Designing a nanobody against NATD1

The target is protein NATD1 from Clupeiformes.

Target sequence: MAQAAQMIVNEISTPLRVDHDKKRRQFTIRLNGSHDRAVLLYDYVGKKTVDLQHTEVPDAFRGRGIAKHLAKAAMDFVVEEDLKAHLTCWYIQKYVKENPHPQYLEHIIH

Starting nanobody, numbered sequentially along the chain: QVQLQESGGGLVQAGGSLRLSCAASGRTSRVFIMGWFRQAPGKEREFVAAISLVTGSTKYVDSVKGRFTISRDNSKNTVYLEMNSLKPEDTAVYYCGALRGGSWDELEPRNFGYWGQGTQVTVSS

Modelled complex:
């Protein structure tokens, strides 16, 4: 009863999902049934230090705020794992500038 | 750190075809996007086409859509520009570039940190 109702709610309210592949060190959003995907790539440059390197959003995703969903997921990951982060990717620098949450800022190294 | 070597330029009649190649070498592990730009005499370097080495996604300037095809061979760290139905206005020095970090949406020359030497394409009428 409750499990079935939760499944229905999840299906109805399942918009864009950010997948985090820790082995490939990437965040991904896929367009429904398409080869197109938006990605944010990172790599470790120290045991507790990452470099957020590259963000890519296909034209089909344009104007839907997809890049900010990727950037948010990456910064949340940095905070949740208590990592330090270099921001090589220009877009994520822009995202943090527009969303200067103290939790994000204290984890960024210049 | 990254060296780009272009080839395939030349002289061709209008309506003809050329294939440009750009081989990347050196520290390519952080090269995610490569592209082609062109510069006609007295003009600024303008975007032509780009391809993601990660997703395979492509972008083109409107004036070449349907005529030019960018492709990649990741095993050779090489990007190709197949140019068909060439027009005199396609005459330019074509430069291969590699994006220095950043976003796929920011395909401006200033965001490309590595450039080849350029290859001349001349389309005669």
């Amino acid at each position: 009863m409750a499990q079935a109702a939760q499944m229905i709610v999840n299906e109805i309210s399942t918009p864009l999902r950010v997948d985090h592949d820790k082995k490939r060190r990437q965040f991904t959003i896929r367009l429904n049934g398409s080869h197109d995907r938006a990605v944010l790539l990172y790599d470790y440059v120290g045991k507790k230090t990452v470099d957020l390197q590259h963000t890519e959003v296909p034209d089909a995703f344009r104007g839907r705020g997809i890049a900010k969903h990727l950037a948010k997921a990456a910064m949340d990951f940095v905070v949740e794992e208590d990592l330090k982060a270099h921001l090589t990717c220009w877009y994520i620098q822009k995202y943090v500038k527009e969303n200067p949450h103290p939790q994000y800022l204290e984890h960024i190294i210049h | 750190q990254v060296q780009l070597q272009e080839s395939g330029g030349g002289l061709v009649q209008a309506g003809g075809s050329l294939r440009l190649s750009c081989a990347a070498s050196g520290r390519t592990s952080r090269v995610f996007i490569m592209g082609w730009f062109r510069q006609a005499p007295g003009k600024e370097r303008e975007f032509v086409a780009a391809i993601s080495l990660v997703t395979g996604s492509t972008k083109y300037v409107d004036s070449v859509k349907g005529r030019f095809t960018i492709s990649r061979d990741n095993s050779k760290n090489t990007v190709y520009l197949e140019m068909n139905s060439l027009k005199p206005e396609d005459t330019a020095v074509y430069y291969c570039g590699a994006l220095r970090g950043g976003s796929w949406d920011e395909l401006e020359p200033r965001n490309f940190g590595y450039w080849g030497q350029g290859t001349q394409v001349t389309v005669s009428s």

All structures and binding effects here are computed, and only experiments could confirm them.

1. What happens if the nanobody takes F to Q at position 32, S to G at 52 and G to S at 102, one replacement in each CDR loop? Prediction: The mutant is less likely to bind, by the model, and has no reliable placement. Originally, F32 rests against the target's L41, Q53 and H54, while S52 hydrogen-bonds to target E56. Losing the ring or the hydroxyl may matter, but their effects cannot be separated.

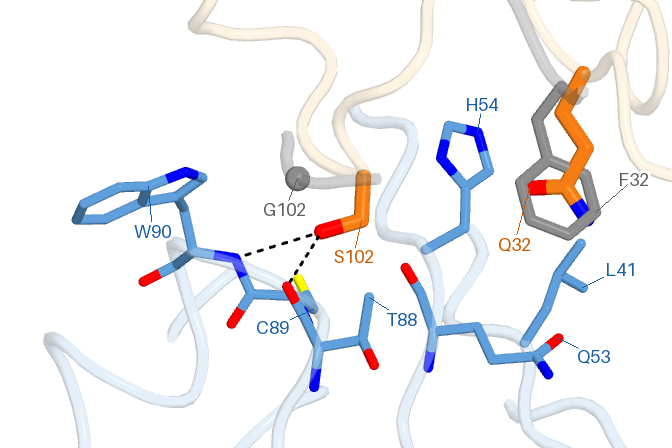
G to S at 102 and F to Q at 32, old side chains gray and new orange, with target L41, Q53, H54 and W90 in blue. Throughout, dashed lines are the polar contacts of just the one model drawn; the text goes by what most predictions agree on, which may be fewer bonds.

2. What about R to H at position 30 and F to N at 32 in CDR1, with G to S at 101 in CDR3? Prediction: The modelled interaction gets weaker. No dependable complex emerges. Histidine is probably a poor substitute in R30's salt bridge to target D51, and polar asparagine offers little to the target's hydrophobic L41.

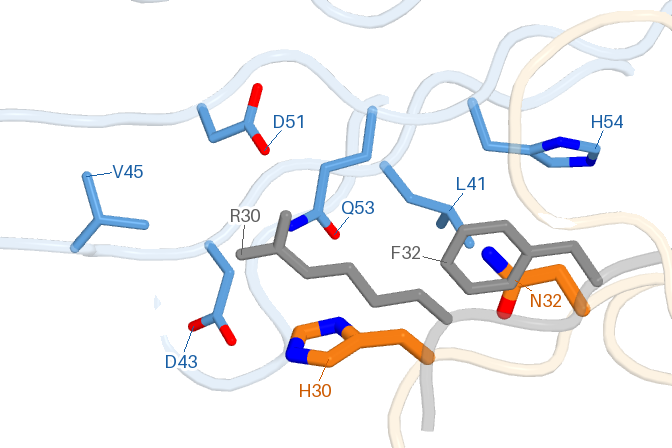
F to N at 32 and R to H at 30, near target L41, D51 and H54.

3. Suppose we combine S to R at position 29 in CDR1 with G to S at 101 and E to D at 106 in CDR3? Prediction: This mutant is expected to bind more tightly and becomes the baseline. Where S29 has no lasting contact, R29 forms a salt bridge with target D43, although neighbouring R30 stops resting on target Q53. Neither CDR3 replacement holds a steady contact, so the new charge pair is the likeliest contributor, though untested alone.

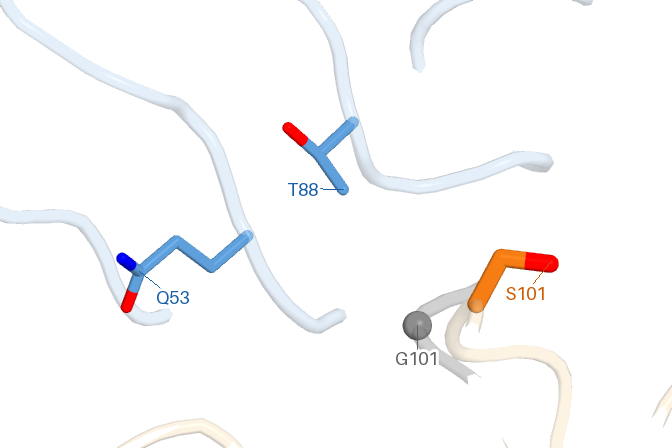
G to S at 101, beside target Q53 and T88.

4. What does S to L at position 57 in CDR2 do by itself? Prediction: The modelled interface improves, and L57 joins the baseline. Serine only grazes target E56, whereas leucine lies against both E56 and P58. Its longer, nonpolar side chain plausibly suits the proline ring and the glutamate's carbon stem.

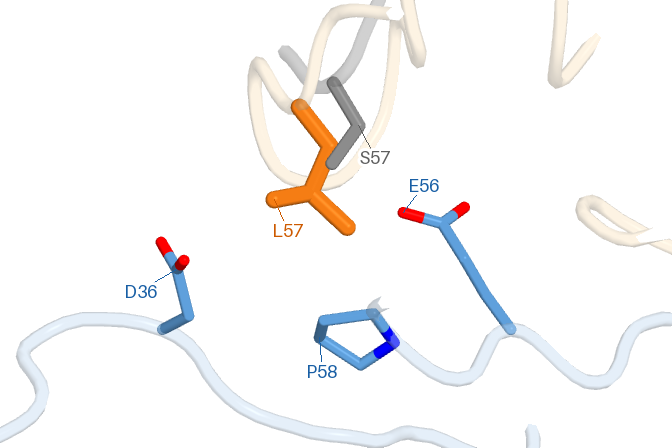
S to L at 57, with target D36, E56 and P58.

5. How do T to Y at position 55 in CDR2 and S to L at 103 in CDR3 fare? Prediction: The pair is expected to diminish binding sharply. In the baseline, binder T55 touches target V39 and hydrogen-bonds to E56, while binder S103 hydrogen-bonds to target W90. The mutant cannot be placed with confidence, perhaps because larger side chains crowd these sites.

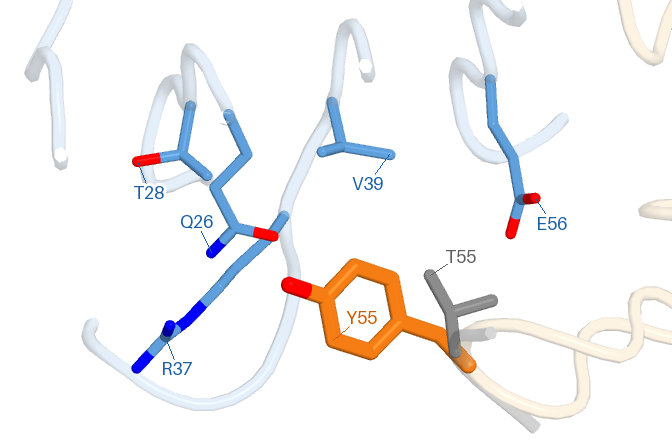
T to Y at 55, near target R37, V39 and E56.

6. And V to W at position 54 in CDR2, alone? Prediction: The mutant is far less likely to bind, by the model. Valine sits against target L41, but with tryptophan no convincing arrangement appears. Both residues are hydrophobic, so the large indole ring is probably too bulky here.

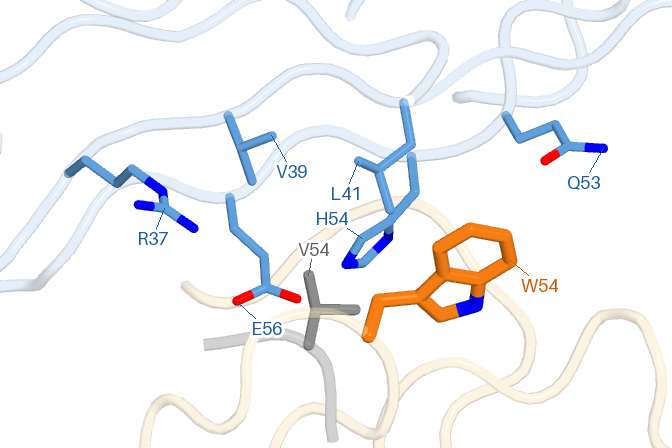
V to W at 54, among target V39, L41 and H54.

7. What follows from T to I at position 55 in CDR2? Prediction: Modelled binding is about the same, so the baseline keeps threonine. Isoleucine gives up the hydrogen bond to target E56 but lies against R37, V39 and E56. Binder V54 gains contact with that glutamate as L57 loses it, and G102 gains backbone hydrogen bonds to target Q53 and T55. The gains and losses appear to cancel.

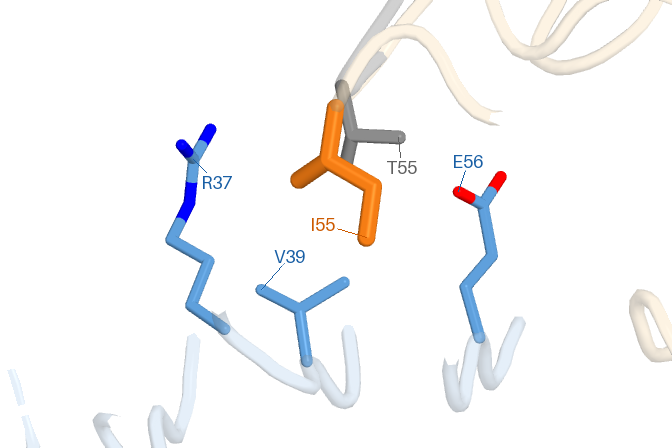
T to I at 55, with target R37, V39 and E56.

8. What if R to L at position 30 in CDR1 accompanies G to W at 102 and W to Y at 104 in CDR3? Prediction: The modelled interface deteriorates. Position 30 trades its salt bridge with target D51 for contact with Q53, and the ring at 104 shifts from target E56 to R62. Despite its size, W102 only brushes the target, apparently offering little compensation.

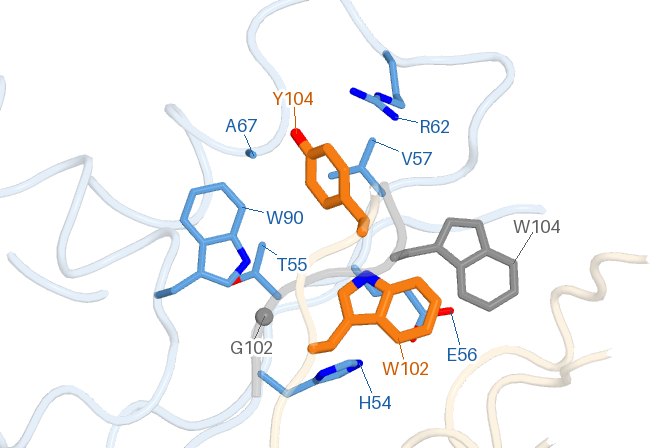
W to Y at 104 and G to W at 102, near target E56, R62 and W90.

9. Where do F to I at position 32 and I to V at 33 in CDR1, plus L to Y at 57 in CDR2, lead? Prediction: The mutant is expected to bind much more weakly. Baseline residues 32 and 33 meet the target around H54, and L57 covers target E56 and P58. Reshaping both patches may spoil the fit, but without a trustworthy structure the cause stays open.

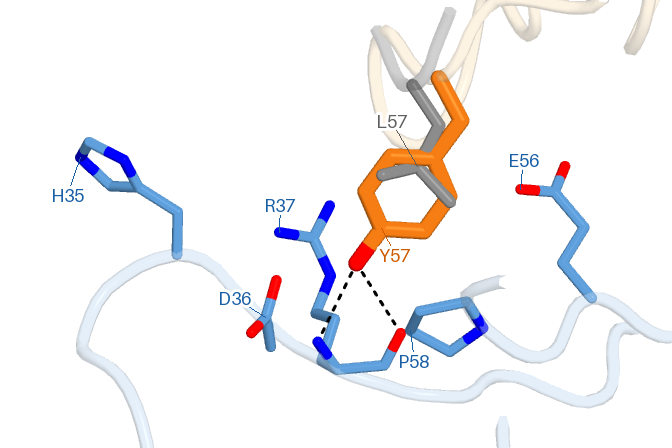
L to Y at 57, near target D36, E56 and P58.

10. What of I to V at position 33 with E to G at 108 and N to F at 111 in CDR3? Prediction: The combination is expected to boost binding and becomes the baseline. Valine touches target H54 more lightly than isoleucine, and positions 108 and 111 have no stable contact before or after. Binder R30 moves its salt bridge from target D51 to D43 and hydrogen-bonds to the Y42 backbone, while binder T55 and L57 lose packing against target E56. These contacts do not clearly explain the gain.

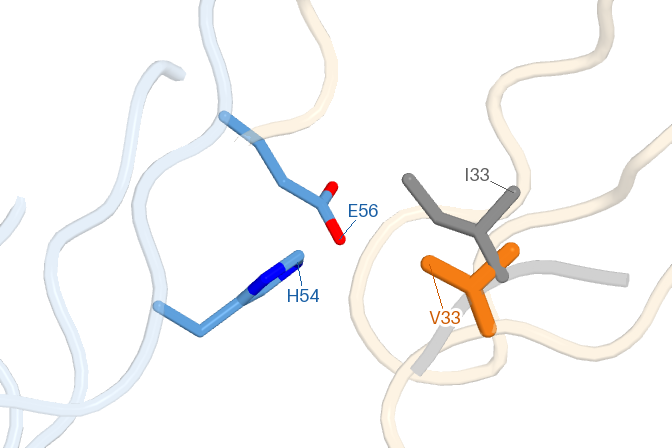
I to V at 33, beside target H54 and E56.

11. How does the model treat R to K at position 29 in CDR1, with R to I at 100 and G to I at 102 in CDR3? Prediction: The modelled interaction gets much weaker. K29 lacks arginine's salt bridge to target D43, and I100 loses a faint contact with target Q53. I102 keeps a backbone hydrogen bond to target H54 but loses glycine's pairing with the backbone of target Q53 and T55. A branched residue may struggle to adopt the shape that pairing needs.

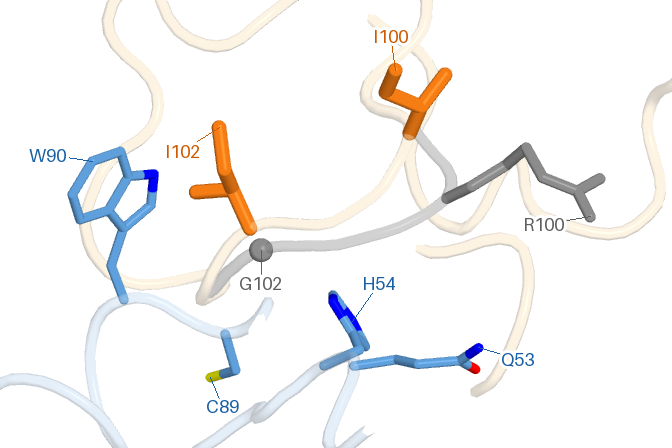
G to I at 102 and R to I at 100, near target Q53, H54 and W90.

12. What would you expect from F to P at position 32 in CDR1 and R to H at 100 in CDR3? Prediction: The mutant is more likely to bind, by the model, and both replacements enter the baseline. Proline preserves contact with target L41 and H54 while giving up Q53. H100 makes a backbone hydrogen bond with that glutamine, which arginine only skims. An aromatic ring at 32 thus seems dispensable, though either replacement could supply the gain.

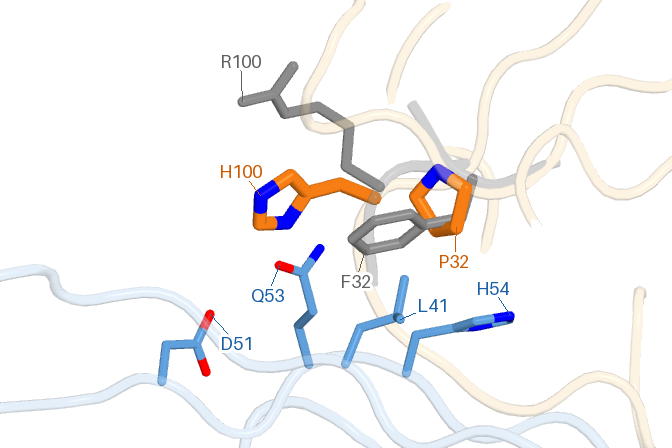
F to P at 32 and R to H at 100, with target L41, Q53 and H54.

13. Suppose CDR2 takes S to N at position 52 and L to T at 57, and CDR3 takes F to Y at 111? Prediction: The modelled interface deteriorates badly, leaving no reliable placement. In the baseline, S52 hydrogen-bonds to target E56, L57 meets target P58, and F111 now leans on target W90. Asparagine may misalign the hydrogen bond, while the other replacements make nonpolar contacts more polar.

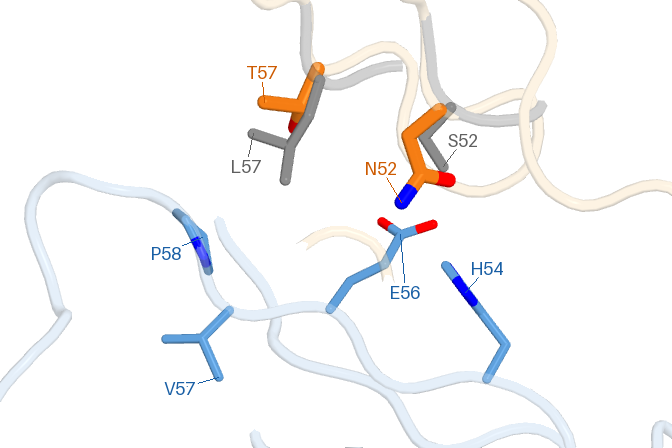
L to T at 57 and S to N at 52, overlaid on the baseline pose near target E56 and P58.

14. What comes of H to L at position 100, G to M at 102 and S to L at 103, all in CDR3? Prediction: They are expected to diminish binding greatly. The baseline residues hydrogen-bond along the target strand from Q53 to T55, and the mutant finds no convincing position. Leucine has no hydroxyl to replace that of S103, and the added bulk may push the loop off the strand.

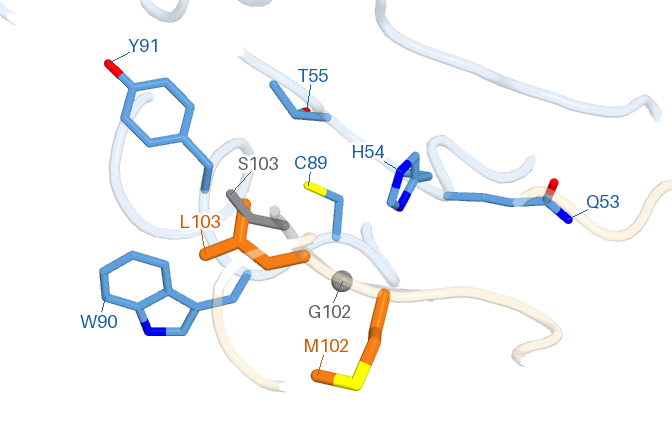
S to L at 103 and G to M at 102, near target Q53, T55 and W90.

15. How about P to N at position 32, S to L at 52 and S to F at 103, spread across the three loops? Prediction: By the model, this mutant is much less likely to bind. Its placement is uncertain. It removes the serine hydroxyls that bond to target E56 and T55 and puts a polar amide where proline meets target L41, any of which could hurt.

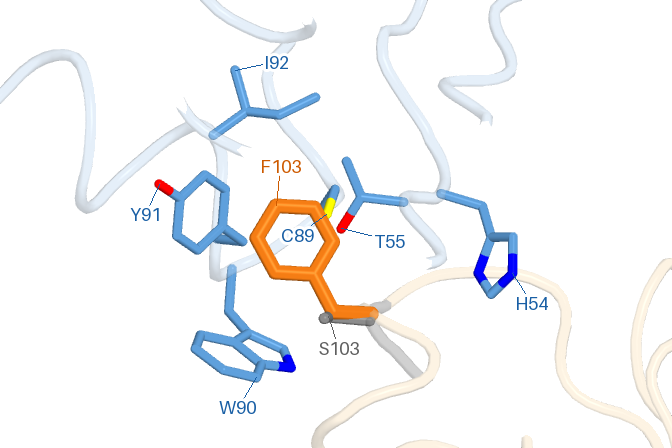
S to F at 103, overlaid on the baseline pose near target T55, W90 and Y91.

16. What do S to L at position 103 and D to F at 105 do in CDR3? Prediction: The mutant is expected to bind far more weakly. L103 touches target T55, W90 and Y91, and F105 touches target V57 and R62. However, serine's hydrogen bond to target T55 and aspartate's salt bridge to target R62 disappear, as do the bonds from binder H100 and S101 to target Q53 and T88. Nonpolar contact apparently cannot repay the loss of this polar network.

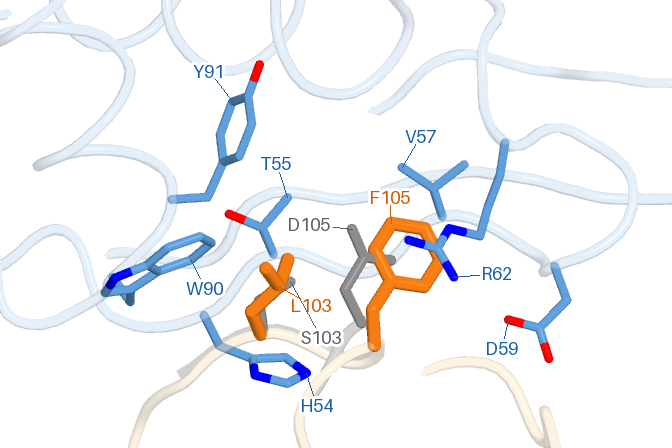
S to L at 103 and D to F at 105, with target T55, R62 and W90.

17. What if R to N at position 30 in CDR1 joins G to S at 102 and W to Y at 104 in CDR3? Prediction: The modelled interaction weakens greatly, and no dependable complex forms. Neutral asparagine cannot keep R30's salt bridge to target D43. G102 and W104 both pair with the target's backbone, so replacing them may also disturb the loop's shape.

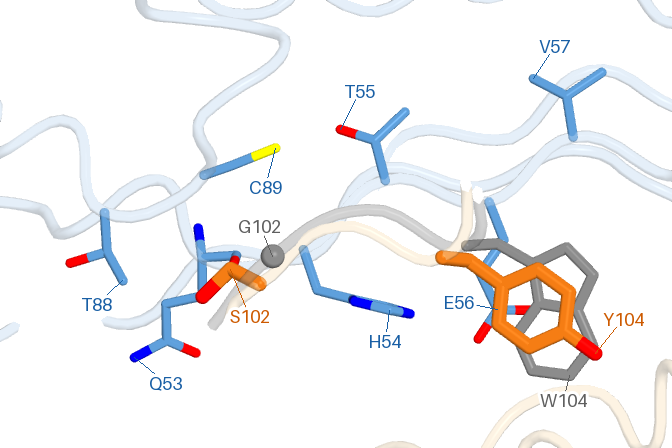
G to S at 102 and W to Y at 104, along target Q53 to E56.

18. How do V to I at position 54 and L to H at 57 in CDR2 combine with W to R at 104 in CDR3? Prediction: The modelled interface deteriorates severely. I54 retains valine's contacts with target R37 and L41, and H57 adds a hydrogen bond to target D36. R104, though, loses tryptophan's backbone pairing with target T55 and its packing against E56. Binder H100 and S101 lose hydrogen bonds too, suggesting that CDR3 loosens, while R30 comes near the target's like-charged R25.

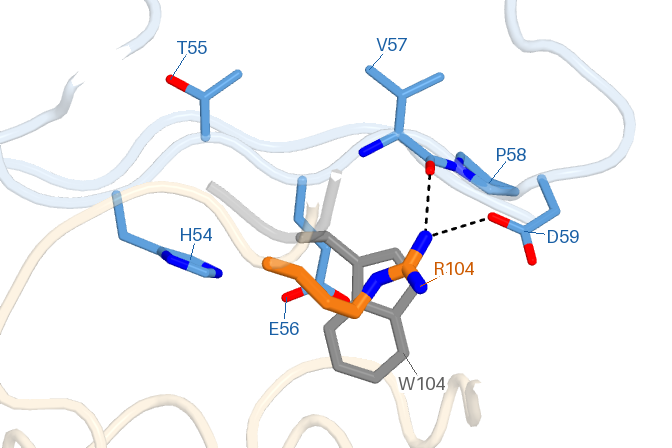
W to R at 104, near target H54, T55 and E56.

19. What results from V to Y at position 54 and L to H at 57 in CDR2, with G to V at 102 in CDR3? Prediction: Binding becomes far less likely, by the model, with no credible placement. Tyrosine may crowd the spot where V54 meets target L41, and valine at 102 may hinder backbone pairing with target Q53 and T55. Neither explanation is isolated here.

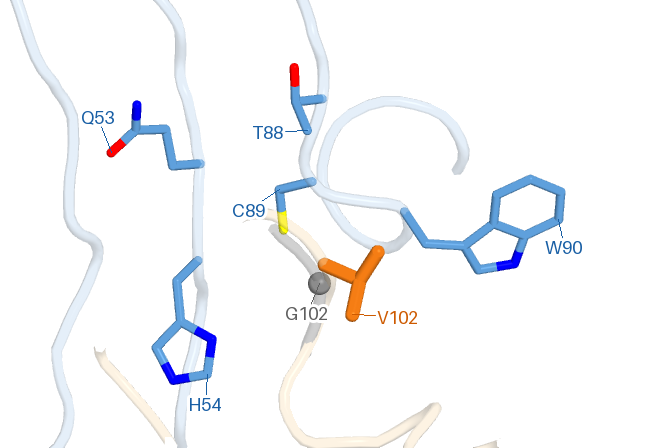
G to V at 102, near target Q53, H54 and W90.

The best design overall is mutant 12, which also carries the replacements from mutants 3, 4 and 10. It is predicted to bind much more tightly than the starting nanobody.

Final sequence: QVQLQESGGGLVQAGGSLRLSCAASGRTRRVPVMGWFRQAPGKEREFVAAISLVTGLTKYVDSVKGRFTISRDNSKNTVYLEMNSLKPEDTAVYYCGALHSGSWDDLGPRFFGYWGQGTQVTVSS

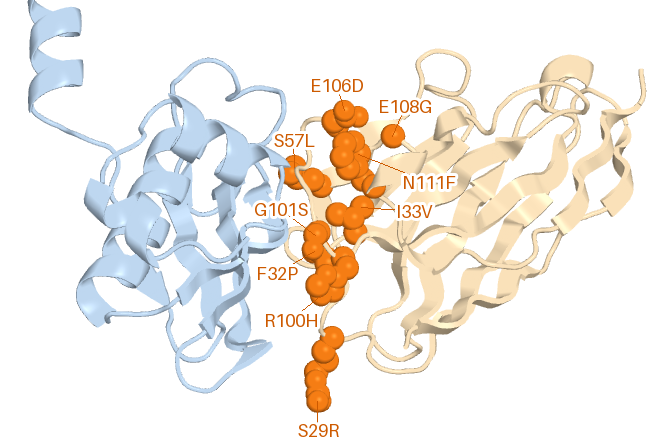
The final complex, with the target pale blue, the binder pale orange and side chains that differ from the start as orange spheres.

So what does this target want? The predictions favor a CDR3 that hydrogen-bonds along the target strand from Q53 to T55, using the backbones of H100, G102 and W104 and a small hydroxyl side chain at 103. Around these, S101 bonds to target T88, acidic D105 pairs with target R62, and S103, D105, D106 and F111 gather against target W90.

In CDR2, they favor serine at 52 for target E56, compact valine at 54 for target L41, threonine or isoleucine at 55 for target V39, and leucine at 57 for target P58. The unaltered K59 pairs with target D59. In CDR1, they favor a positive charge near target D43, finally supplied by R30, and a nonpolar ring at 32 against target L41 and H54.

The predictions argue against large aromatics at binder position 54, any side chain at 102, replacing W104, and exchanging the polar groups at 103 and 105 for hydrophobic bulk. Of these warnings, only tryptophan at 54 is tested alone, and the rest are inferred from combined replacements.